The target is a Ly-9-like T-lymphocyte surface antigen from Perciformes, and the sequence used may cover only one of its domains. The site examined here lies across several strands and their adjoining loops, and it mixes hydrophobic, polar and charged side chains. The binder is an antibody Fv.

Target sequence: MEKLTGFLLLLAALNFALAQDEVTPTYFKDGGELTLDVRPPPPEPLYNILWIINGNLVAEWIKDQVTGSVLVPLTYYRPFNGRTTLDVTTGRLVINNMTKADMGLYSVEVNNKVQNERYNAVLMKEVPQPEVVAPETCSPALDNCTLTCDADTTDAGPVTYSWKMGDGEWKESGKEMTITCRIKNPVSEKESTP

Starting design: VH: QVQLQESGPGLVKPSETLSLTCAVSGYSISDGYSLGWIRQPPGKGLEWIGSIYSSRIIHYNPSLKSRVTISVDTSKNQFSLKLSSVTAADTAVYYCAGGAGFGQRFDNWGQGTLVTVSS VL: QSVLTQPPSVSAAPGQKVTISCSGSSSDLEFSGFSWYQQLPGTAPKLLIYDDDKRPSGIPDRFSGSKSGTSATLGITGLQTGDEADYYCGTEDSSNTLVFGGGTKLEIK

A model of the two together, with the target as the first chain:
């Protein structure tokens, strides 16, 4: 009896700990839009929804589960009023005109249950315009000539790089080659000009 | 009709913890109701200690935050104040107060309870 | 932390009108709603005005409130001897901290 009870308590503690470890980084650009969903999607119709950032209310809506009466009308709190929408059927939160001050840990409670998915909203710079550069000393005797996708990605990371040749075909000629690179982060992408 | 009633010891020794409970009737404290603790030293003005909204969202007076805990027992429709490490400066009438909706407007007040901090 | 300043006392005769000022020290109060509380001697405070100018049910319209910038004003007309009390303004700052003014004693002479 004690061994089974201890095992069940361990399983409950483990499940609770795993539920509280789900923090998803979510990136936004300055002045951009942030969209947060309830995950997993709730299996039942929603009768209350509370979105919270850093322990403070963003938006709420509370309905009596039995009578259907609205106890708290859909309400948005400073500084989110006027730029935020909450879909009471899905729990989706959309915030426009995001700023550095809106960074932080977002969480949601639906139907009196705190959801385990939490979102760490982080401001990210747009990627800069890249340039393809080659060293002036490229020569056939060196086997290869390395090209660089040159951009200052300070505060825009993490970034990924991609390359293409023209429209994906090889062109014959040393002087008529078109090479394009692309840099991409979670909130933006830009390509070099040919 | 909403009623609030404070209870707890009227005398607390220095360095100990002041502990008060507020019983709420006539409204569910989990359904969009704001509850707060406010104190008033004898002959002085009102000082907000902290508030809880809908049994979920707690805010504390920054000057007291290191010593204050507000908690709730939803099954009893009660909320409580603990103020640790008290001194004579914590002698005051302690009120619980509440109101429907978010925001710190208090339509309903308890009668208040005097807590004296003395050795 | 924001500070709300009220005059320590005001006085007026029965039937007259009076105003009580509440001056906020911080610009973040510009968008805050002000409340006013009446505290009769030996009793708990009673809400008179919320959201700058709204009265709860049961508060007579001779009590009025207004706001300009970070300052609020309570107006009382048709003064009665039962209006002799301490009056407190309160507002919530941008950090959800409730701040009360120091209180104004209204004397009816």
């Amino acid at each position: 009896m004690e061994k089974l009870t201890g095992f069940l308590l361990l399983l409950a503690a483990l499940n609770f700990a795993l539920a509280q470890d789900e923090v998803t980084p979510t990136y936004f650009k300055d002045g951009g839009e942030l969209t947060l969903d309830v995950r997993p999607p709730p299996p039942e119709p929603l009768y209350n929804i509370l979105w919270i950032i850093n322990g403070n209310l963003v938006a709420e809506w509370i309905k009596d589960q039995v009578t259907g009466s609205v106890l708290v009308p859909l309400t948005y709190y400073r500084p989110f009023n006027g730029r935020t929408t909450l879909d009471v059927t899905t729990g989706r939160l959309v915030i426009n005109n995001m700023t550095k001050a809106d960074m932080g840990l977002y969480s949601v409670e639906v139907n009196n249950k705190v959801q385990n998915e939490r979102y760490n909203a982080v401001l990210m710079k747009e990627v800069p315009q890249p340039e393809v550069v080659a060293p002036e000393t490229c020569s056939p005797a060196l086997d290869n000539c390395t090209l660089t996708c040159d951009a200052d990605t300070t505060d825009a990371g993490p970034v990924t790089y991609s390359w293409k040749m023209g429209d994906g075909e090889w062109k014959e000629s040393g002087k008529e080659m078109t090479i394009t690179c692309r840099i991409k982060n979670p909130v933006s992408e830009k390509e070099s000009t040919p | 009709q909403v009623q609030l009633q404070e209870s707890g010891p009227g005398l607390v020794k220095p360095s100990e913890t002041l502990s008060l409970t507020c019983a709420v009737s006539g409204y569910s404290i989990s359904d969009g109701y704001s509850l707060g603790w406010i104190r008033q030293p004898p002959g002085k003005g009102l000082e907000w200690i902290g508030s809880i909204y809908s049994s979920r969202i707690i805010h504390y007076n920054p000057s007291l935050k290191s010593r204050v805990t507000i908690s709730v027992d939803t099954s009893k429709n009660q909320f409580s104040l603990k103020l640790s490490s008290v001194t004579a400066a914590d002698t005051a009438v302690y009120y619980c107060a509440g109101g429907a909706g978010f925001g710190q407007r208090f339509d309903n007040w308890g009668q208040g309870t005097l807590v004296t901090v003395s050795s | 932390q924001s500070v709300l300043t009220q005059p320590p006392s005001v006085s007026a005769a029965p039937g007259q009108k009076v105003t009580i000022s509440c001056s906020g020290s911080s610009s973040d109060l510009e968008f805050s709603g002000f409340s006013w509380y009446q505290q009769l001697p030996g009793t708990a405070p009673k809400l008179l005005i919320y959201d700058d100018d709204k009265r709860p049910s049961g508060i007579p319209d001779r009590f009025s409130g207004s706001k300009s910038g970070t300052s609020a004003t309570l107006g009382i007309t048709g003064l009665q001897t039962g209006d002799e009390a301490d009056y407190y303004c309160g507002t919530e700052d941008s950090s959800n901290t409730l701040v009360f003014g120091g209180g104004t004693k209204l004397e009816i002479k």

The prefixes H: and L: mark the binder's heavy and light chains, and unprefixed residues belong to the target. Numbering is sequential along each chain and follows no antibody scheme. All structures are computed, and every statement about binding is a prediction from a modeled interface, not a measurement. Each trial is compared with the working design, the best so far. At first this is the starting Fv, which has no reliable pose on the target.

## Trial 1: CDR-H2 and CDR-H3

H:S54Y/H:F102V ranks worse than the starting design. The mutations put a large aromatic ring in CDR-H2 and replace one in CDR-H3 with a small branched side chain. Neither design docks reliably, so contacts cannot explain the difference.

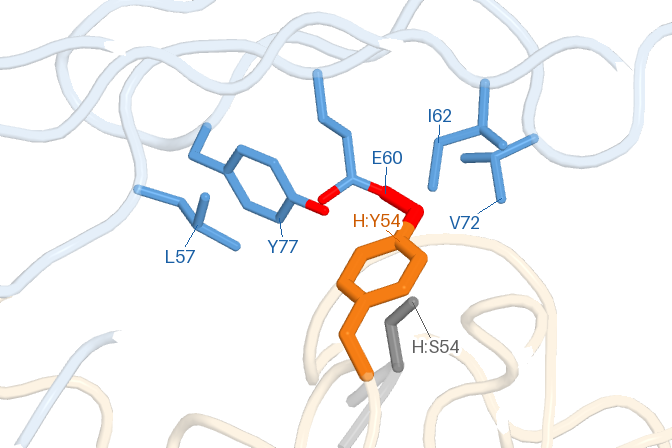
H:S54Y near target Leu57, Glu60, Ile62, Val72 and Tyr77, with the old side chain gray, the new one orange and target residues blue. Dashes in these pictures mark polar contacts in a single prediction; only those that persist from model to model count as bonds in the text.

## Trial 2: CDR-H1 and CDR-H3

H:G32I/H:F102L is a predicted loss. Isoleucine adds bulk at a glycine in CDR-H1, while leucine keeps H:102 hydrophobic without a ring. The pose remains uncertain, leaving no structural explanation, and the starting design is retained.

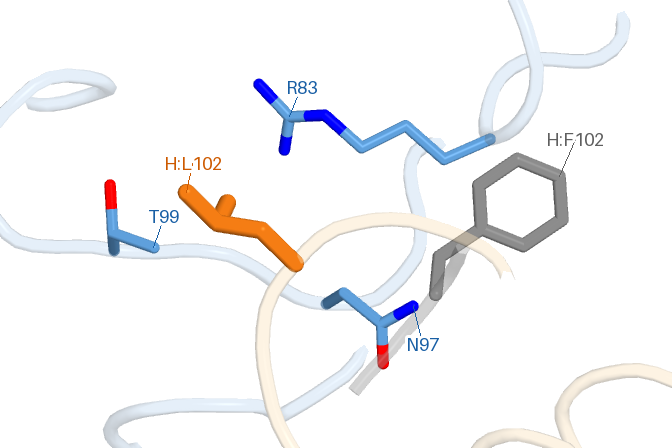
H:F102L with target Arg83, Asn97 and Thr99, the old binder laid onto the new pose.

## Trial 3: CDR-H2 and CDR-H3

H:S54H/H:F102Y ranks better and becomes the working design. The Fv now adopts a defined pose. H:His54 lies against Leu50 and hydrogen-bonds to Glu109, while H:Tyr102 rests on Leu57 and Tyr77.

Both new side chains combine a ring with a polar group, which plausibly suits a surface where leucines sit among polar residues. Their individual contributions cannot be separated.

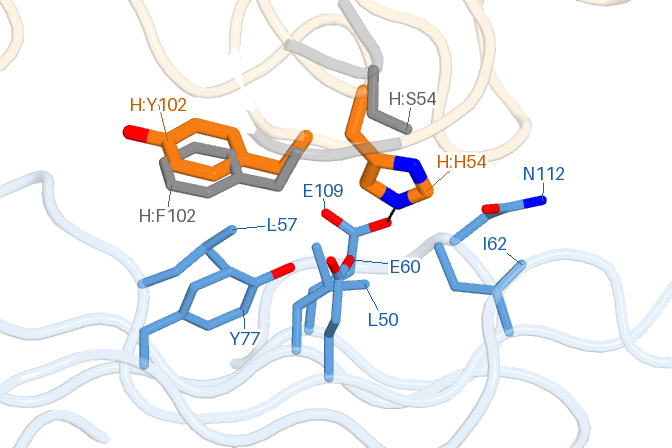
H:F102Y and H:S54H among target Leu50, Leu57, Glu60, Ile62, Tyr77, Glu109 and Asn112.

## Trial 4: CDR-H2 and CDR-H3

H:R56H/H:Y102N is expected to hurt and is not kept. H:Arg56 packs against Glu109 and Val114, forms a salt bridge with Glu109 and hydrogen-bonds to the Asn112 backbone. Histidine preserves the packing and makes a hydrogen bond to Glu109, but being shorter and mostly neutral, it loses the salt bridge and the bond to Asn112.

H:Asn102 still meets Leu57 and Tyr77, though asparagine offers less nonpolar surface than tyrosine. Either change could account for the loss.

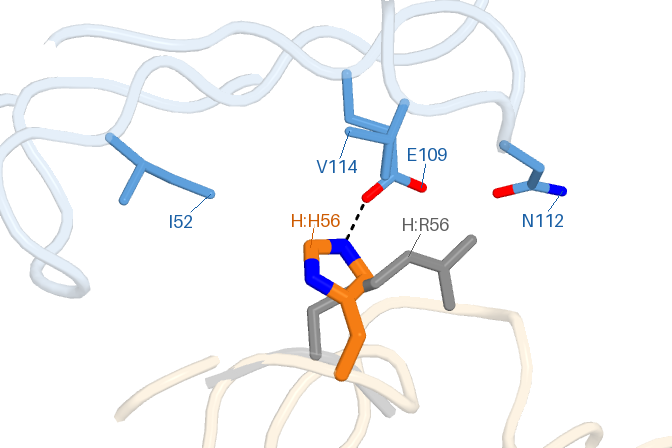
H:R56H beside target Ile52, Glu109, Asn112 and Val114.

## Trial 5: CDR-H1

H:G32L ranks far worse. In the working design H:Gly32 only grazes Ile62 and Val72, and with leucine the model no longer settles on a pose. Although these neighbors are hydrophobic, there may be no room for a large side chain, or the loop may need glycine's backbone freedom. Both readings are compatible with the isoleucine variant of trial 2.

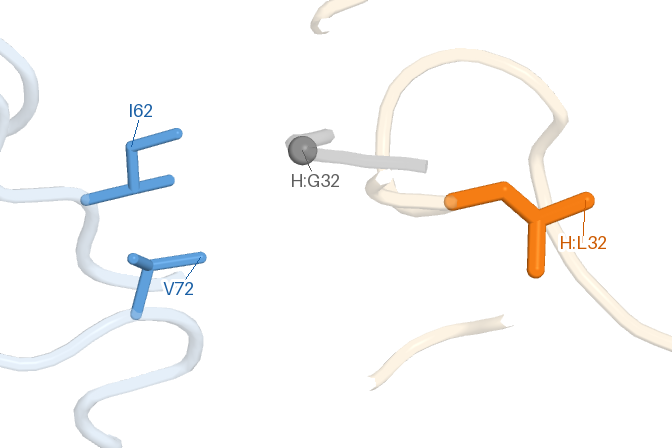
H:G32L near target Ile62 and Val72, the variant laid onto the earlier design's pose.

## Trial 6: CDR-H3 and CDR-L3

H:Y102R/L:S94I brings a large predicted loss. Beforehand, H:Tyr102 sits on Leu57 and Tyr77 and L:Ser94 brushes Arg78, whereas the variant has no dependable pose. A flexible, charged arginine is probably a poor substitute for a ring on this patch, although the bulkier L:Ile94 may also contribute.

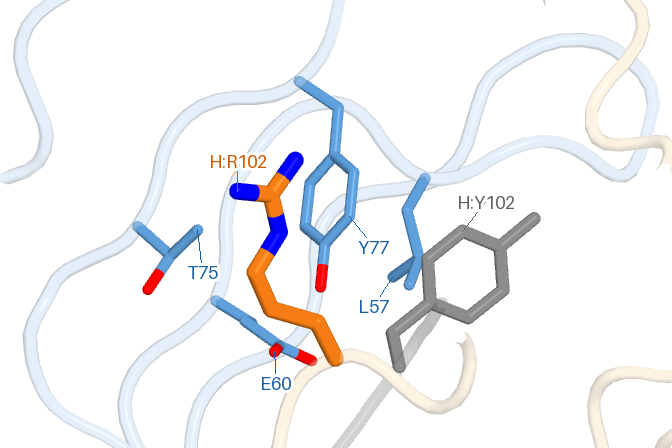
H:Y102R with target Leu57, Glu60, Thr75 and Tyr77.

## Trial 7: CDR-H1 and CDR-H2

With H:Y27W/H:Y53W, the design ranks far worse. H:Tyr27 has only slight contact with Leu71, but H:Tyr53 packs against Leu57 and Glu60 and hydrogen-bonds to the latter. The double tryptophan variant cannot be placed with confidence. The larger ring and missing hydroxyl at H:53 are a plausible cause, but that mutation is not tested alone.

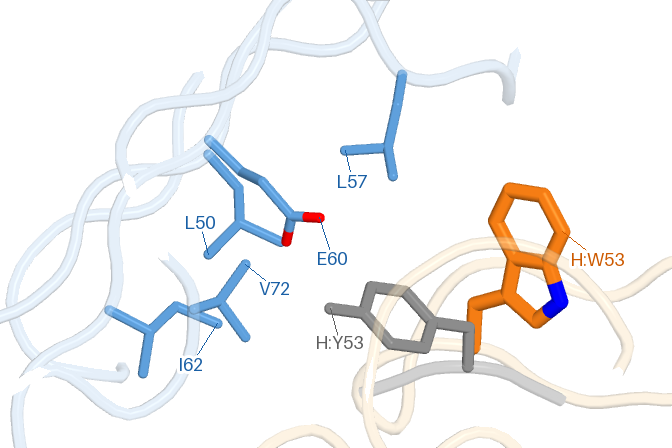
H:Y53W with target Leu50, Leu57, Glu60, Ile62 and Val72, the variant laid onto the earlier design's pose.

## Trial 8: CDR-L3

L:N96T leaves the ranking about the same and is not adopted. Asparagine and threonine both make only glancing contact with Asn56. Elsewhere, the L:Phe31 backbone gains a hydrogen bond to Arg78, while H:Asp31 comes close to the like-charged Asp64. These small effects may offset each other.

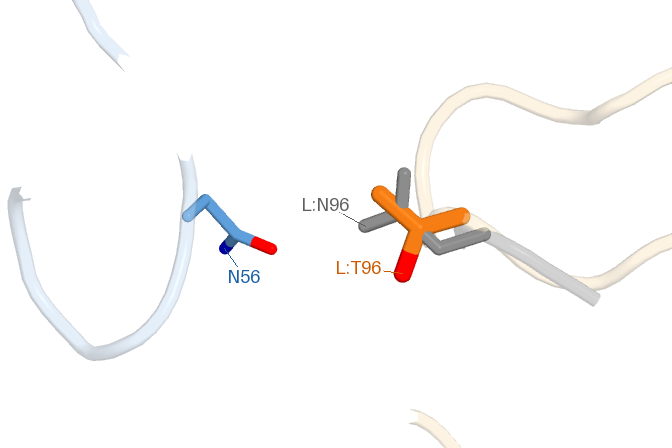
L:N96T beside target Asn56.

## Trial 9: CDR-H3

H:A100R is a predicted gain and is carried forward. Neither the alanine nor the arginine holds a steady contact with the target in this comparison, so the contacts do not explain the improvement. An effect on loop shape or overall charge is possible.

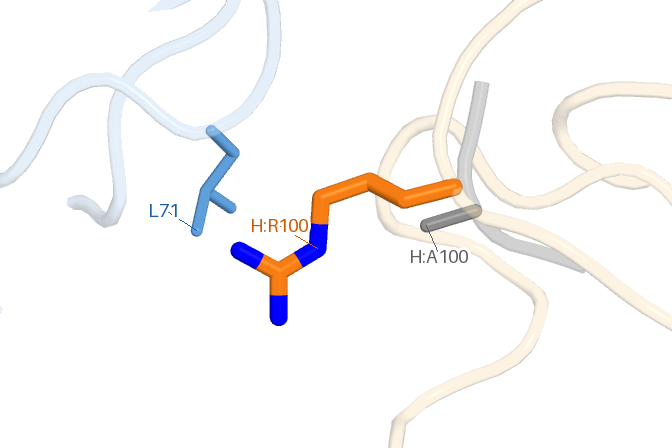
H:A100R shown with target Leu71.

## Trial 10: CDR-H1 and CDR-H3

H:D31N/H:G103S is expected to help, and both mutations join the working design. H:Asn31 keeps the aspartate's light contact with Leu71 and adds one with Ile62. H:Ser103 just reaches Tyr77, where glycine made no lasting contact.

The clearer changes are indirect. H:Tyr102 gains a hydrogen bond to Asn56 and another from its backbone to Glu60, and the L:Glu92 backbone bonds to Arg78. Meanwhile, H:Arg56 stops packing on Glu109 and L:Phe31 on Arg78. The gain may reflect better seating of CDR-H3 or removal of a negative charge that can approach Asp64, as seen in trial 8.

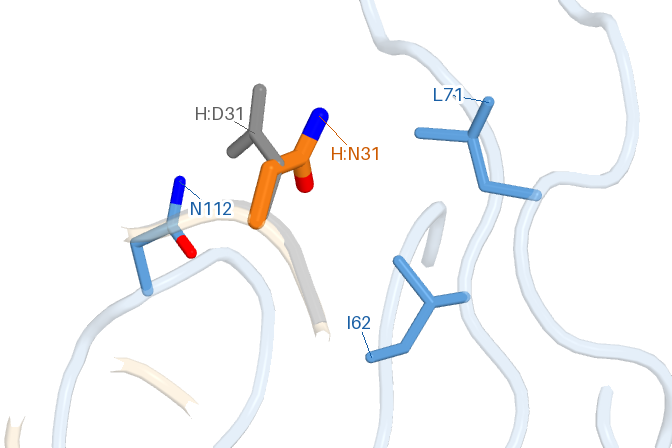
H:D31N with target Ile62, Leu71 and Asn112.

## Trial 11: CDR-L1 and CDR-L3

L:D28N/L:N96H ranks better and is retained. The local contacts are unchanged: L:28 still bonds to Arg78 through its backbone, and L:96 still only skims Asn56. Elsewhere, H:Ile57 loses its packing on Leu57, and the backbones of L:Glu92 and L:Asp93 lose their bonds to Arg78. These contacts do not account for the gain, and neither mutation can be credited alone.

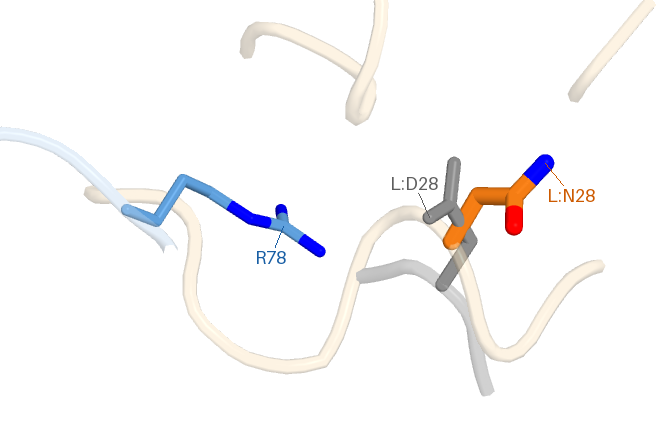
L:D28N beside target Arg78.

## Trial 12: CDR-H3 and CDR-L3

A large predicted loss follows H:Y102H/L:S94R. H:His102 still packs on Leu57 and Tyr77, but it gives up tyrosine's packing and hydrogen bond with Asn56, as well as the backbone bond to Glu60. The shorter ring probably cannot span the same residues.

L:Arg94 loses serine's faint contact with Arg78, possibly through charge repulsion. New packing by H:Ile57 on Leu57 and L:His96 on Asn56 does not compensate, and the variant is dropped.

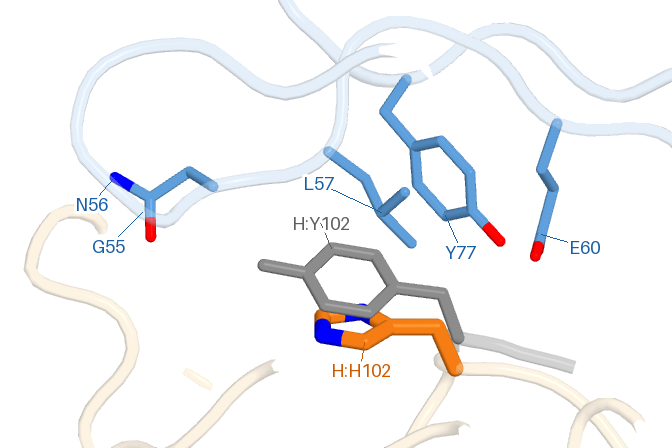
H:Y102H among target Gly55, Asn56, Leu57, Glu60 and Tyr77.

## Trial 13: CDR-L1

L:L29S is predicted to make little difference, so the leucine stays. Its marginal contact with Arg78 disappears with serine. At the same time, L:Ser32 packs against Arg78, and the backbone bonds from L:Glu92 and L:Asp93 return. The light chain appears able to hold this arginine in several similarly ranked ways.

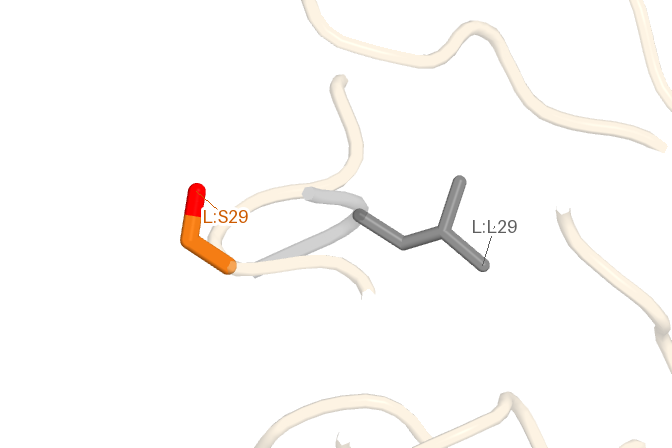
L:L29S, the old binder laid onto the new pose, with no target residue close enough to be drawn.

## Trial 14: CDR-L1

L:F31Y/L:S32K ranks worse and is discarded. L:Phe31 is again packed against Arg78 in the working design, and tyrosine keeps that contact while adding a backbone hydrogen bond. L:Ser32 hydrogen-bonds to Arg78, whereas lysine hardly reaches it. Trading that bond for a positive charge near the arginine is the likelier cause, although the two mutations are not separated.

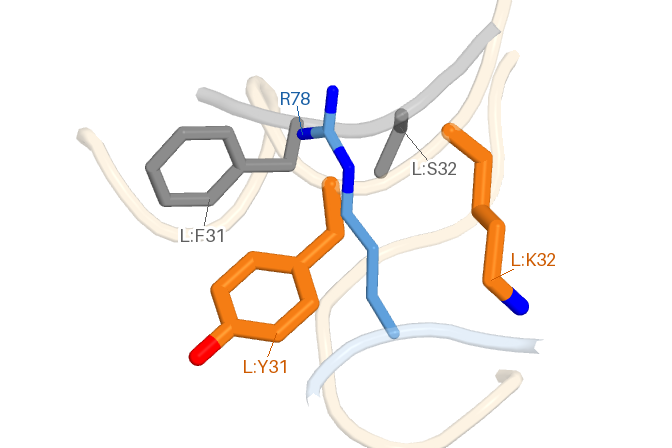
L:F31Y and L:S32K around target Arg78.

## Trial 15: CDR-H2 and CDR-H3

H:H59Y/H:Y102F is expected to hurt substantially, and the pose shifts. H:His59 hydrogen-bonds to Asn56 and the Gly55 backbone, but tyrosine in its place makes only slight contact with Leu71. H:Phe102 leaves Asn56, Leu57, Glu60 and Tyr77, instead packing on Leu50 and Ile62 with a backbone bond to Glu109. H:Ile57 also loses Ile52.

Together the mutations remove both residues' hydrogen bonds to Asn56, which may be what releases the original pose. Neither is kept.

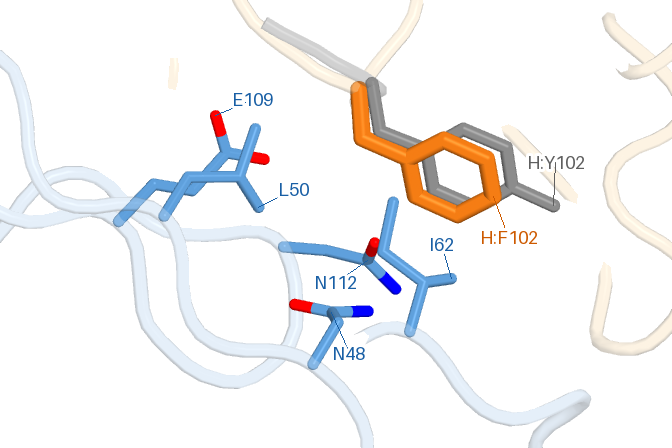
H:Y102F with target Asn48, Leu50, Ile62, Glu109 and Asn112, the old binder laid onto the new pose.

## Final design

The best design is that of trial 11, carrying H:D31N/H:S54H/H:A100R/H:F102Y/H:G103S and L:D28N/L:N96H. It ranks far better than the start, and its predicted interface is confident. In this model, both H:Asn31 and H:Arg100 pack against Leu71.

Final sequence: VH: QVQLQESGPGLVKPSETLSLTCAVSGYSISNGYSLGWIRQPPGKGLEWIGSIYHSRIIHYNPSLKSRVTISVDTSKNQFSLKLSSVTAADTAVYYCAGGRGYSQRFDNWGQGTLVTVSS VL: QSVLTQPPSVSAAPGQKVTISCSGSSSNLEFSGFSWYQQLPGTAPKLLIYDDDKRPSGIPDRFSGSKSGTSATLGITGLQTGDEADYYCGTEDSSHTLVFGGGTKLEIK

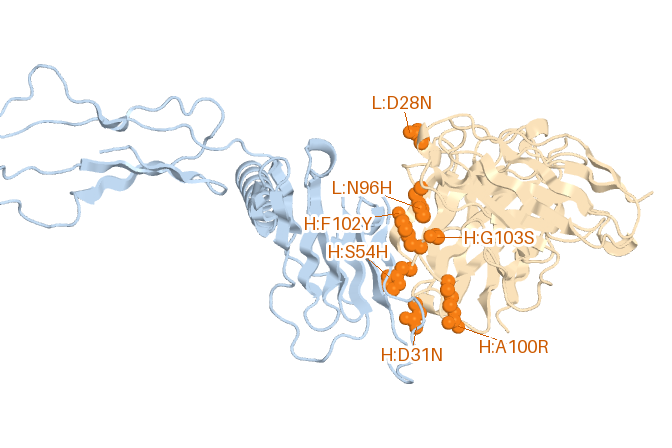
The whole final complex, with the target pale blue, the binder pale orange and side chains that differ from the start as orange spheres.

## What the target favors

The predictions favor rings with polar groups over the target's strands. H:Tyr102 covers Asn56, Leu57 and Tyr77, bonding to Asn56 and, through its backbone, to Glu60. H:Tyr53 engages Leu57 and Glu60, H:His54 joins Leu50 to Glu109, and H:His59 bonds to Gly55 and Asn56. Around them, the models favor a long cationic side chain at H:56 for Glu109 and Val114, and place a hydrophobic one at H:57 against Ile52. Arg78 is held by the L:28 backbone, an aromatic ring at L:31 and a small hydroxyl side chain at L:32.

The predictions argue against bulk at H:32 and against replacing H:Tyr102, although that position is only ever changed alongside another. With the same caveat, they disfavor larger rings at H:53 and H:59 and positive charges near Arg78. L:29 and L:96 appear tolerant of the substitutions tried.